# Mutations in a minibinder against a TetR family regulator

The target is a TetR family transcriptional regulator from Acetobacteraceae.

Target sequence: MTMKPKRANKPDVVKNDLLNAAGQILVTNGIQAFTLELVAKEANVSKGGLLHHFPNKKALLDGLFKREMDLFKHEIIASMEKDPVEFGRAARAYIGLNQDGAKETPVIIRHLLAAMLIDPQLSQEWIQHYWRVIRSVGLFETMTPALLLACMAADGLSLWDILEADILDQKTRDGLHGLMEQLTHESGVLRL

Starting binder sequence: MSKAERNIEEAVELLRRVFSPEEVERKEKRLYRTAEKTDGKVFESGFAALSFVAVLLLAKKLRS

Backbone model:
């Protein structure tokens, strides 16, 4: 007699709820004000229940980082698959994740990347994982000076949007995004 | 002098080469406000201070 399991494997709903709450608390409160108590309250889970899944703050943030990096990777790949121009494709996908409204930008991943600048304990494993993802999507295979400048500018703008949201007005921000995108189509000469 | 302070002062020196004294004072205040919020830690690597300068220089170039 062949009998299928009667119960479907449930996802770990509490674990996902804790990761969702952690992402919300990080974006709302920033890394400096991030606490397990705030996350537990947001998730409607006891602190003991949180600690069962994530024994400390670092473990919770590591879990969030891993999930958000997986989402980030999938978003880059999806953007590249829709982009008909081969040259600069990975760079455009990378840069596009930092724009509002045009492509899905993982807001949580930007806050996590800023957080590792503040807390070196977070950065040891996170930096290695980040570079593995970026390498796996081929960003470095066609890196010209123009593409490098565009990606570094996108990183800087993303960081400073988290640190000081009013550093640039919207017109200037839109102009920088246009320049960054233009640079991803240039094959050689860089003029500043 | 801490590493964060050194990185901020280097950024301010770069800004002085391009921006007026009044503009530099406002930008310097932004850097020190950010340092206070993060106990200086965001500036220890140098990336945040350099990216601040880079973004502002590119924005100025774009408008010229």

All structures and outcomes here are computed predictions, and none has been tested by experiment.

## The binder's loop and its flanking helices

In terms of predicted binding, F43I makes the binder far inferior to the starting design. F43 lies in the loop between the binder's helices 2 and 3, where it rests against target W160. With isoleucine there, the model finds no reliable placement for the binder. The smaller, branched side chain may be a poor substitute for an aromatic ring, either against the tryptophan or in shaping the loop.

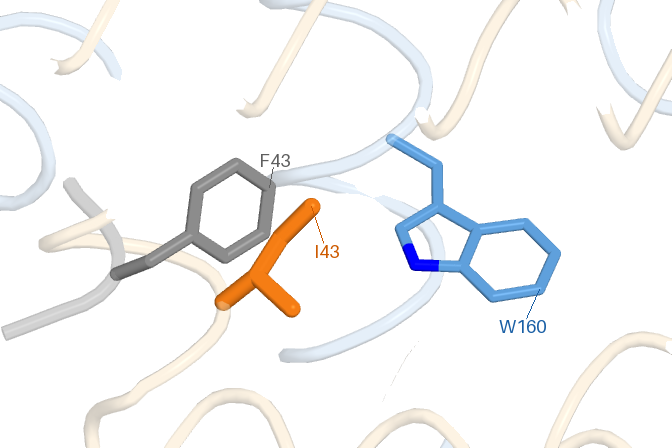
F43I beside target W160, with the old side chain in gray, the new one in orange and the target in blue. These views use one predicted model apiece and draw its polar contacts as dashes; the text counts only contacts that most of the models share.

The L56M variant, modelled with the target, appears to be a much stronger binder than the starting design. In binder helix 3, L56 contacts target I167, whereas M56 lies against W160. The unbranched, flexible methionine plausibly adapts better to the broad indole ring. The surroundings also rearrange: binder R30 settles against W160 and I167, and T34 forms a hydrogen bond to W160, while L31 and F43 leave that tryptophan. The value of F43 may therefore lie in something other than its direct contact. L56M is carried forward.

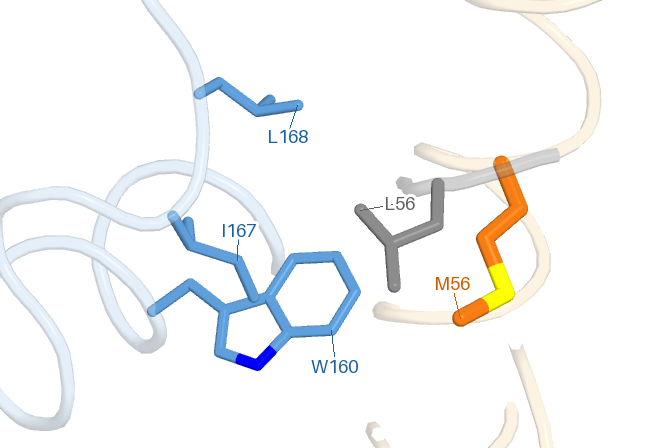
L56M with target W160, I167 and L168.

For R30F, the prediction is unfavorable compared with the best design so far, the L56M variant. R30, in binder helix 2, lies along target W160 and I167. Phenylalanine keeps both contacts and also touches E164, but the hydrogen bond from binder T34 to W160 disappears. A rigid ring may fit this space less well than a flexible chain, and the mutation is dropped.

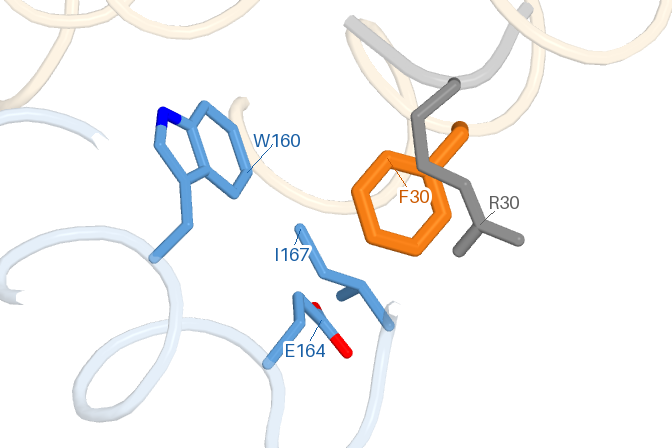
R30F with target W160, E164 and I167.

Relative to the best design so far, K37D is predicted to bind worse. K37, also in helix 2, lies against target E164, while D37 has no lasting contact with the target. Binder T34 also loses its hydrogen bonds to W160 and E164. A likely explanation is that aspartate is too short to reach across and brings a negative charge near an acidic target loop. Lysine stays.

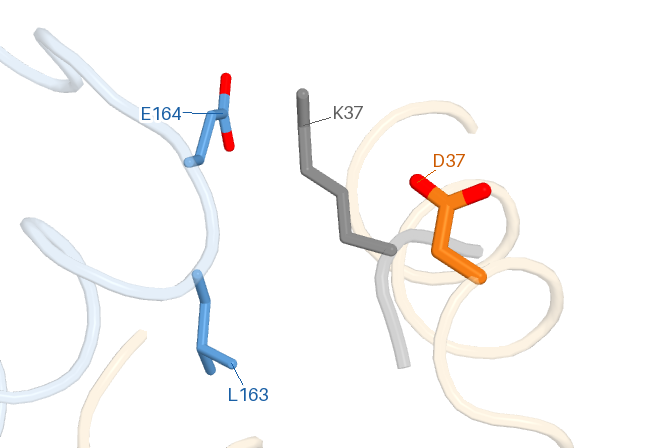
K37D with target L163 and E164.

## The C-terminal part of binder helix 3

L57P is expected to leave the binder far inferior to the best design so far. L57 has no persistent target contact, yet the proline variant cannot be placed on the target with confidence. Proline lacks the backbone NH needed for helical hydrogen bonding, so it probably distorts the helix that presents the neighboring interface residues.

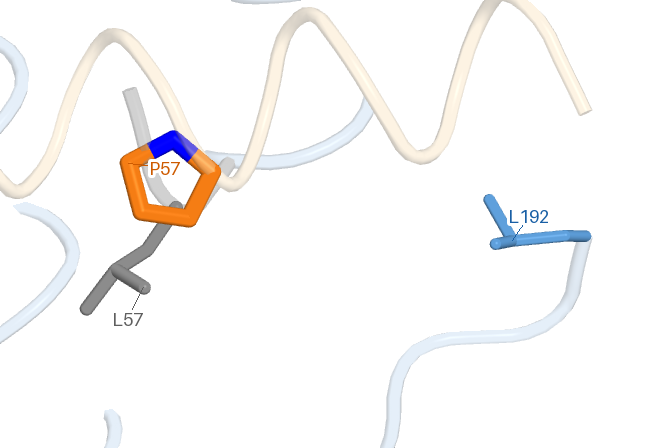
L57P with target L192.

Modelled with the target, the L58R variant looks like a much weaker binder. Binder L58 sits in a hydrophobic pocket formed by target L149, A153, L179 and L183. With arginine, no dependable arrangement of the complex emerges. Burying a long, charged side chain among these nonpolar residues would be costly, which likely accounts for the result.

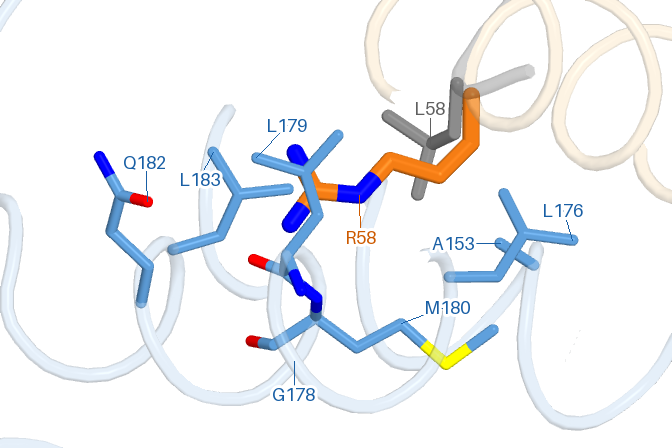
L58R laid onto the earlier design's pose, with target residues including A153, L176, L179 and L183.

The computed effect of L62I on binding is strongly unfavorable. Near the binder's C terminus, L62 touches target G175, and I62 touches both G175 and L176, so the contacts do not explain the loss. One possibility is that isoleucine's branch at the beta carbon, close to the backbone, is awkward where the helix meets the target. The L56M variant remains the best design so far.

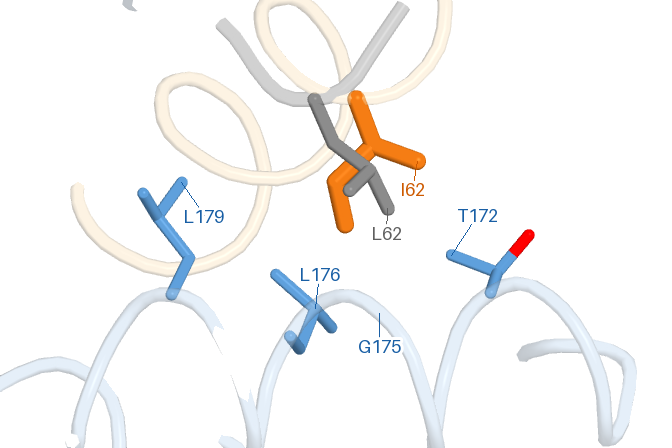
L62I with target T172, G175, L176 and L179.

## The binder near target L163

Relative to the best design so far, V42P is predicted to bind about the same. In the binder's loop, V42 contacts target L159 and L163, and proline retains only L163. Elsewhere, binder L31 and F43 return to W160 as R30 and T34 disengage from it. Proline is compact and nonpolar like valine, and a loop can often accommodate its constrained backbone. The mutation is not carried forward.

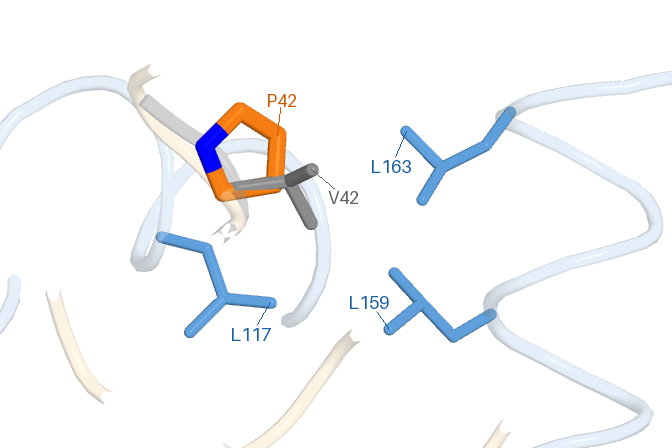
V42P with target L117, L159 and L163.

In terms of modelled binding, T34V makes the binder superior to the best design so far. T34, in helix 2, hydrogen bonds to target W160 and E164 and rests on L163. Valine has nearly the same shape, with a methyl in place of the hydroxyl. It gives up those hydrogen bonds but stays against L163 and E164, and binder K37 gains a hydrogen bond to the L163 backbone. Nonpolar contact seems to be worth more here than the hydroxyl's bonds, which must compete with water. The best design so far is now T34V/L56M.

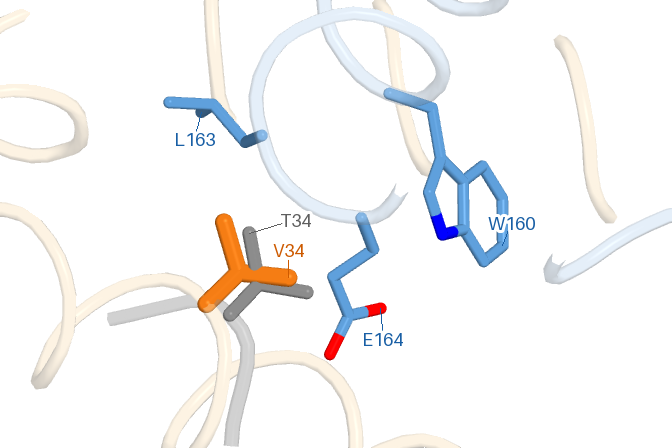
T34V with target W160, L163 and E164.

## The target pocket around L149 and L183

The L58F variant, modelled in the complex, appears to be a much weaker binder than T34V/L56M. Phenylalanine keeps the leucine's contacts with target L149, A153 and L183 and adds L176. However, binder F47 loses target M152, and binder F52 loses target L159. The larger ring may displace helix 3, disturbing its fit farther along.

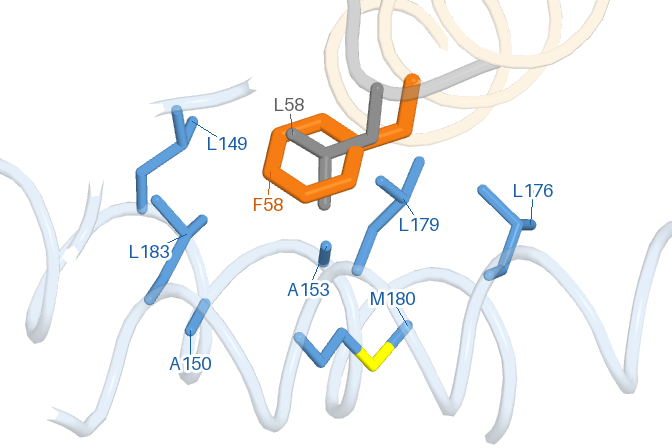
L58F with target residues including L149, A153, L176 and L183.

For L58I, the predicted effect is strongly unfavorable. Isoleucine loses target L149, A153 and L183 and touches L176 instead, while binder K61 comes away from target L179. Since leucine and isoleucine have the same size and similar hydrophobicity, the pocket seems to select for shape. Together with the arginine and phenylalanine results, this suggests a close fit to leucine, which is retained.

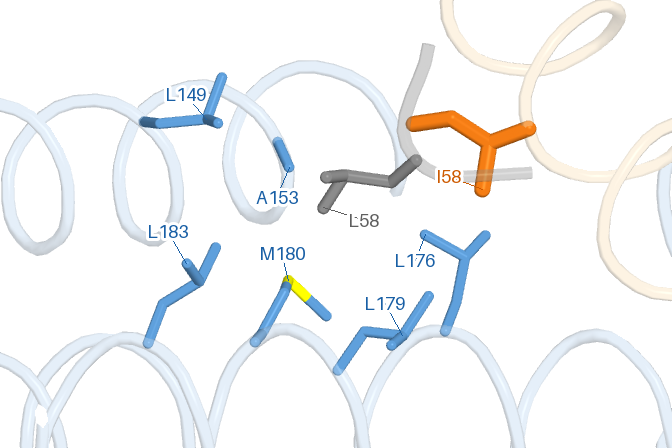
L58I with target residues including L149, A153, L176 and L183.

## The binder's loop and helix 2

Relative to the best design so far, V42M is expected to bind worse. Methionine keeps valine's contacts with target L159 and L163 and extends to L117 and I118. At the same time, binder V34 loses L163, and the salt bridge to target E164 passes from binder R30 to K37. The longer side chain may crowd the site and shift helix 2, so its wider reach brings no benefit.

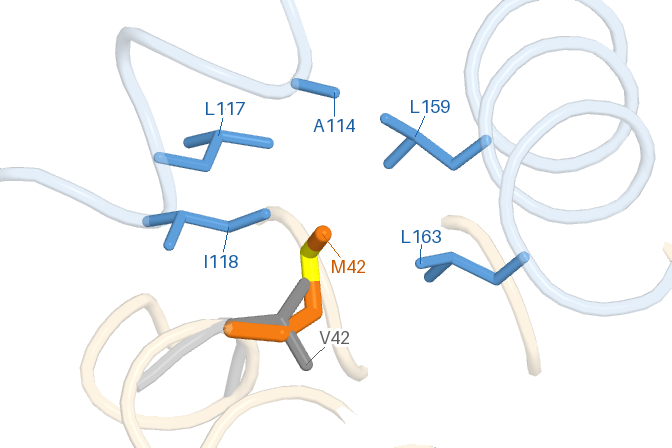
V42M with target A114, L117, I118, L159 and L163.

In terms of computed binding, R30M makes the binder superior to the best design so far. In the T34V/L56M design, R30 lies on target W160 and I167 and forms a salt bridge with E164. M30 gives up the salt bridge and rests on W160 and A165. Binder V34 now also meets A165, and binder R33 and K37 hydrogen bond to the backbones of A165 and E164, respectively. Methionine is flexible, unlike the phenylalanine tried earlier, and smaller than arginine, which may let helix 2 settle against this target loop. R30M joins the retained mutations.

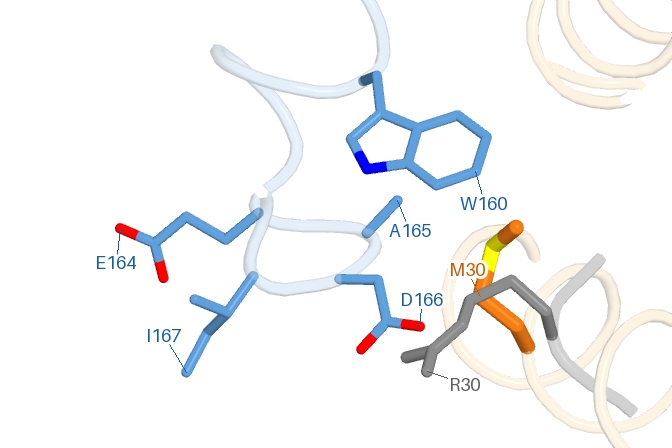
R30M with target W160, E164, A165, D166 and I167.

Modelled with the target, the V42A variant seems a much weaker binder than R30M/T34V/L56M. Valine rests firmly on target L163, whereas alanine only grazes L117, I118 and L163. Binder M30 also loses W160 and A165, and R33 loses its bond to the A165 backbone. With proline tolerated and methionine disfavored, position 42 appears to need a compact side chain of intermediate size, and alanine is probably too small.

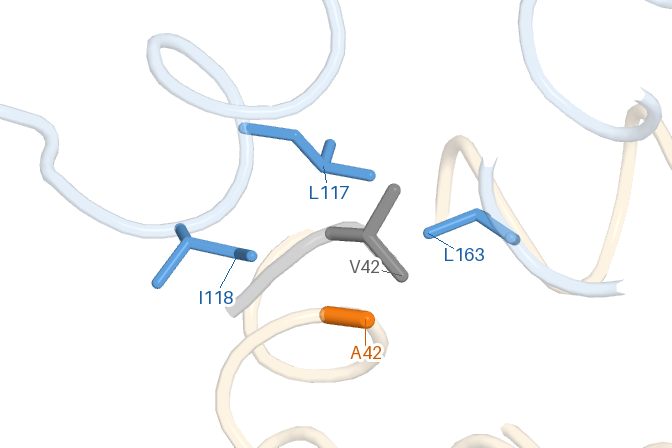
V42A with target L117, I118 and L163.

## Along binder helix 3

The predicted effect of F52W is unfavorable. Binder F52 fits against target L159, W160 and A165. Tryptophan keeps W160 but exchanges the other contacts for I167, and binder M30, R33 and V34 all lose their contacts with A165. The bulkier ring may push the target loop away from helix 2, so phenylalanine stays.

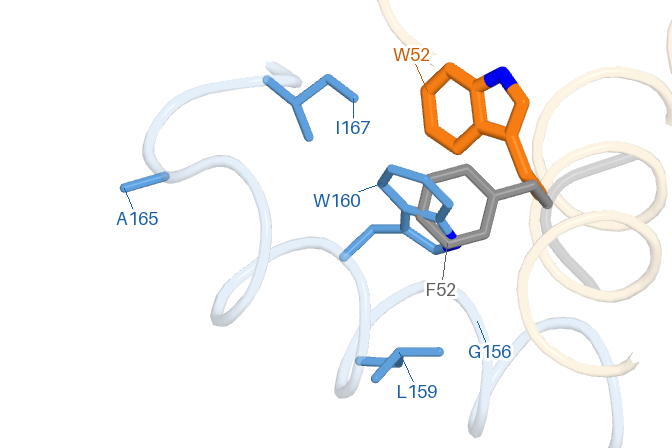
F52W with target G156, L159, W160, A165 and I167.

Relative to the best design so far, L62S is modelled to bind about equally well. Here binder L62 contacts target G175, L176 and L179. Serine keeps G175 and L179, and binder A59 takes over the contact with L176. A large hydrophobic side chain thus seems unnecessary, and the earlier isoleucine result more likely reflects branching. Leucine is kept.

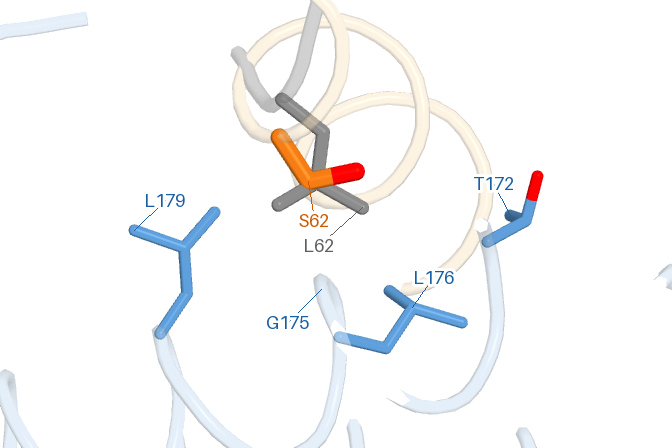
L62S with target T172, G175, L176 and L179.

A54D is predicted to make the binder far inferior to the best design so far. The methyl group of binder A54 sits against target M152 and A153, and with aspartate the model cannot settle on a binding position. The site probably offers neither room for a larger side chain nor a partner for a buried negative charge.

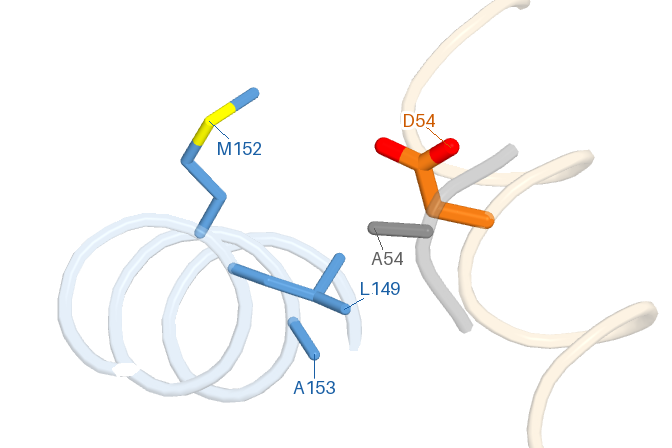
A54D with target L149, M152 and A153.

## The resulting complex

The best design overall is R30M/T34V/L56M. It is predicted to bind far better than the starting design, and its interface is modelled with confidence.

Final binder sequence: MSKAERNIEEAVELLRRVFSPEEVERKEKMLYRVAEKTDGKVFESGFAALSFVAVMLLAKKLRS

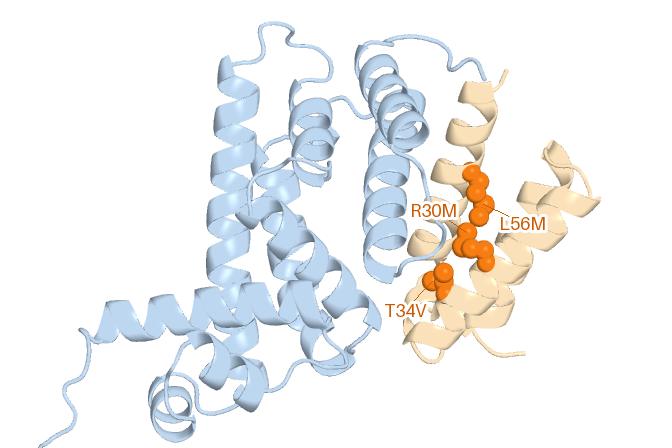
The whole final complex, with the target in pale blue, the binder in pale orange and the side chains changed by R30M/T34V/L56M as orange spheres.

## What the target favors

The predictions favor a closely fitted, mostly nonpolar interface. Binder helix 3 carries much of it, with leucine at 58 in the pocket of target L149, A153, L179 and L183, and a small alanine at 54 against target M152 and A153. Binder F47 and V55 also lie on this face, although neither was varied.

Around target W160 and the loop that follows it, the predictions favor flexible methionines at binder positions 30 and 56, phenylalanine at 52 and valine at 34. Binder R33 and K37 supply hydrogen bonds to the target backbone. In the binder's loop, position 42 suits compact valine or proline against target L163, and position 43 does better with phenylalanine than with isoleucine. Position 62 accepts leucine or serine.

The changes predicted to weaken binding are charge at binder position 54 or 58, aspartate at 37, proline at 57 within helix 3, and isoleucine at 58 or 62. A ring at 30 or 58, a larger ring at 52, and either alanine or methionine at 42 are also disfavored. Across these designs, matching the shape of each site appears to matter more than touching additional target residues.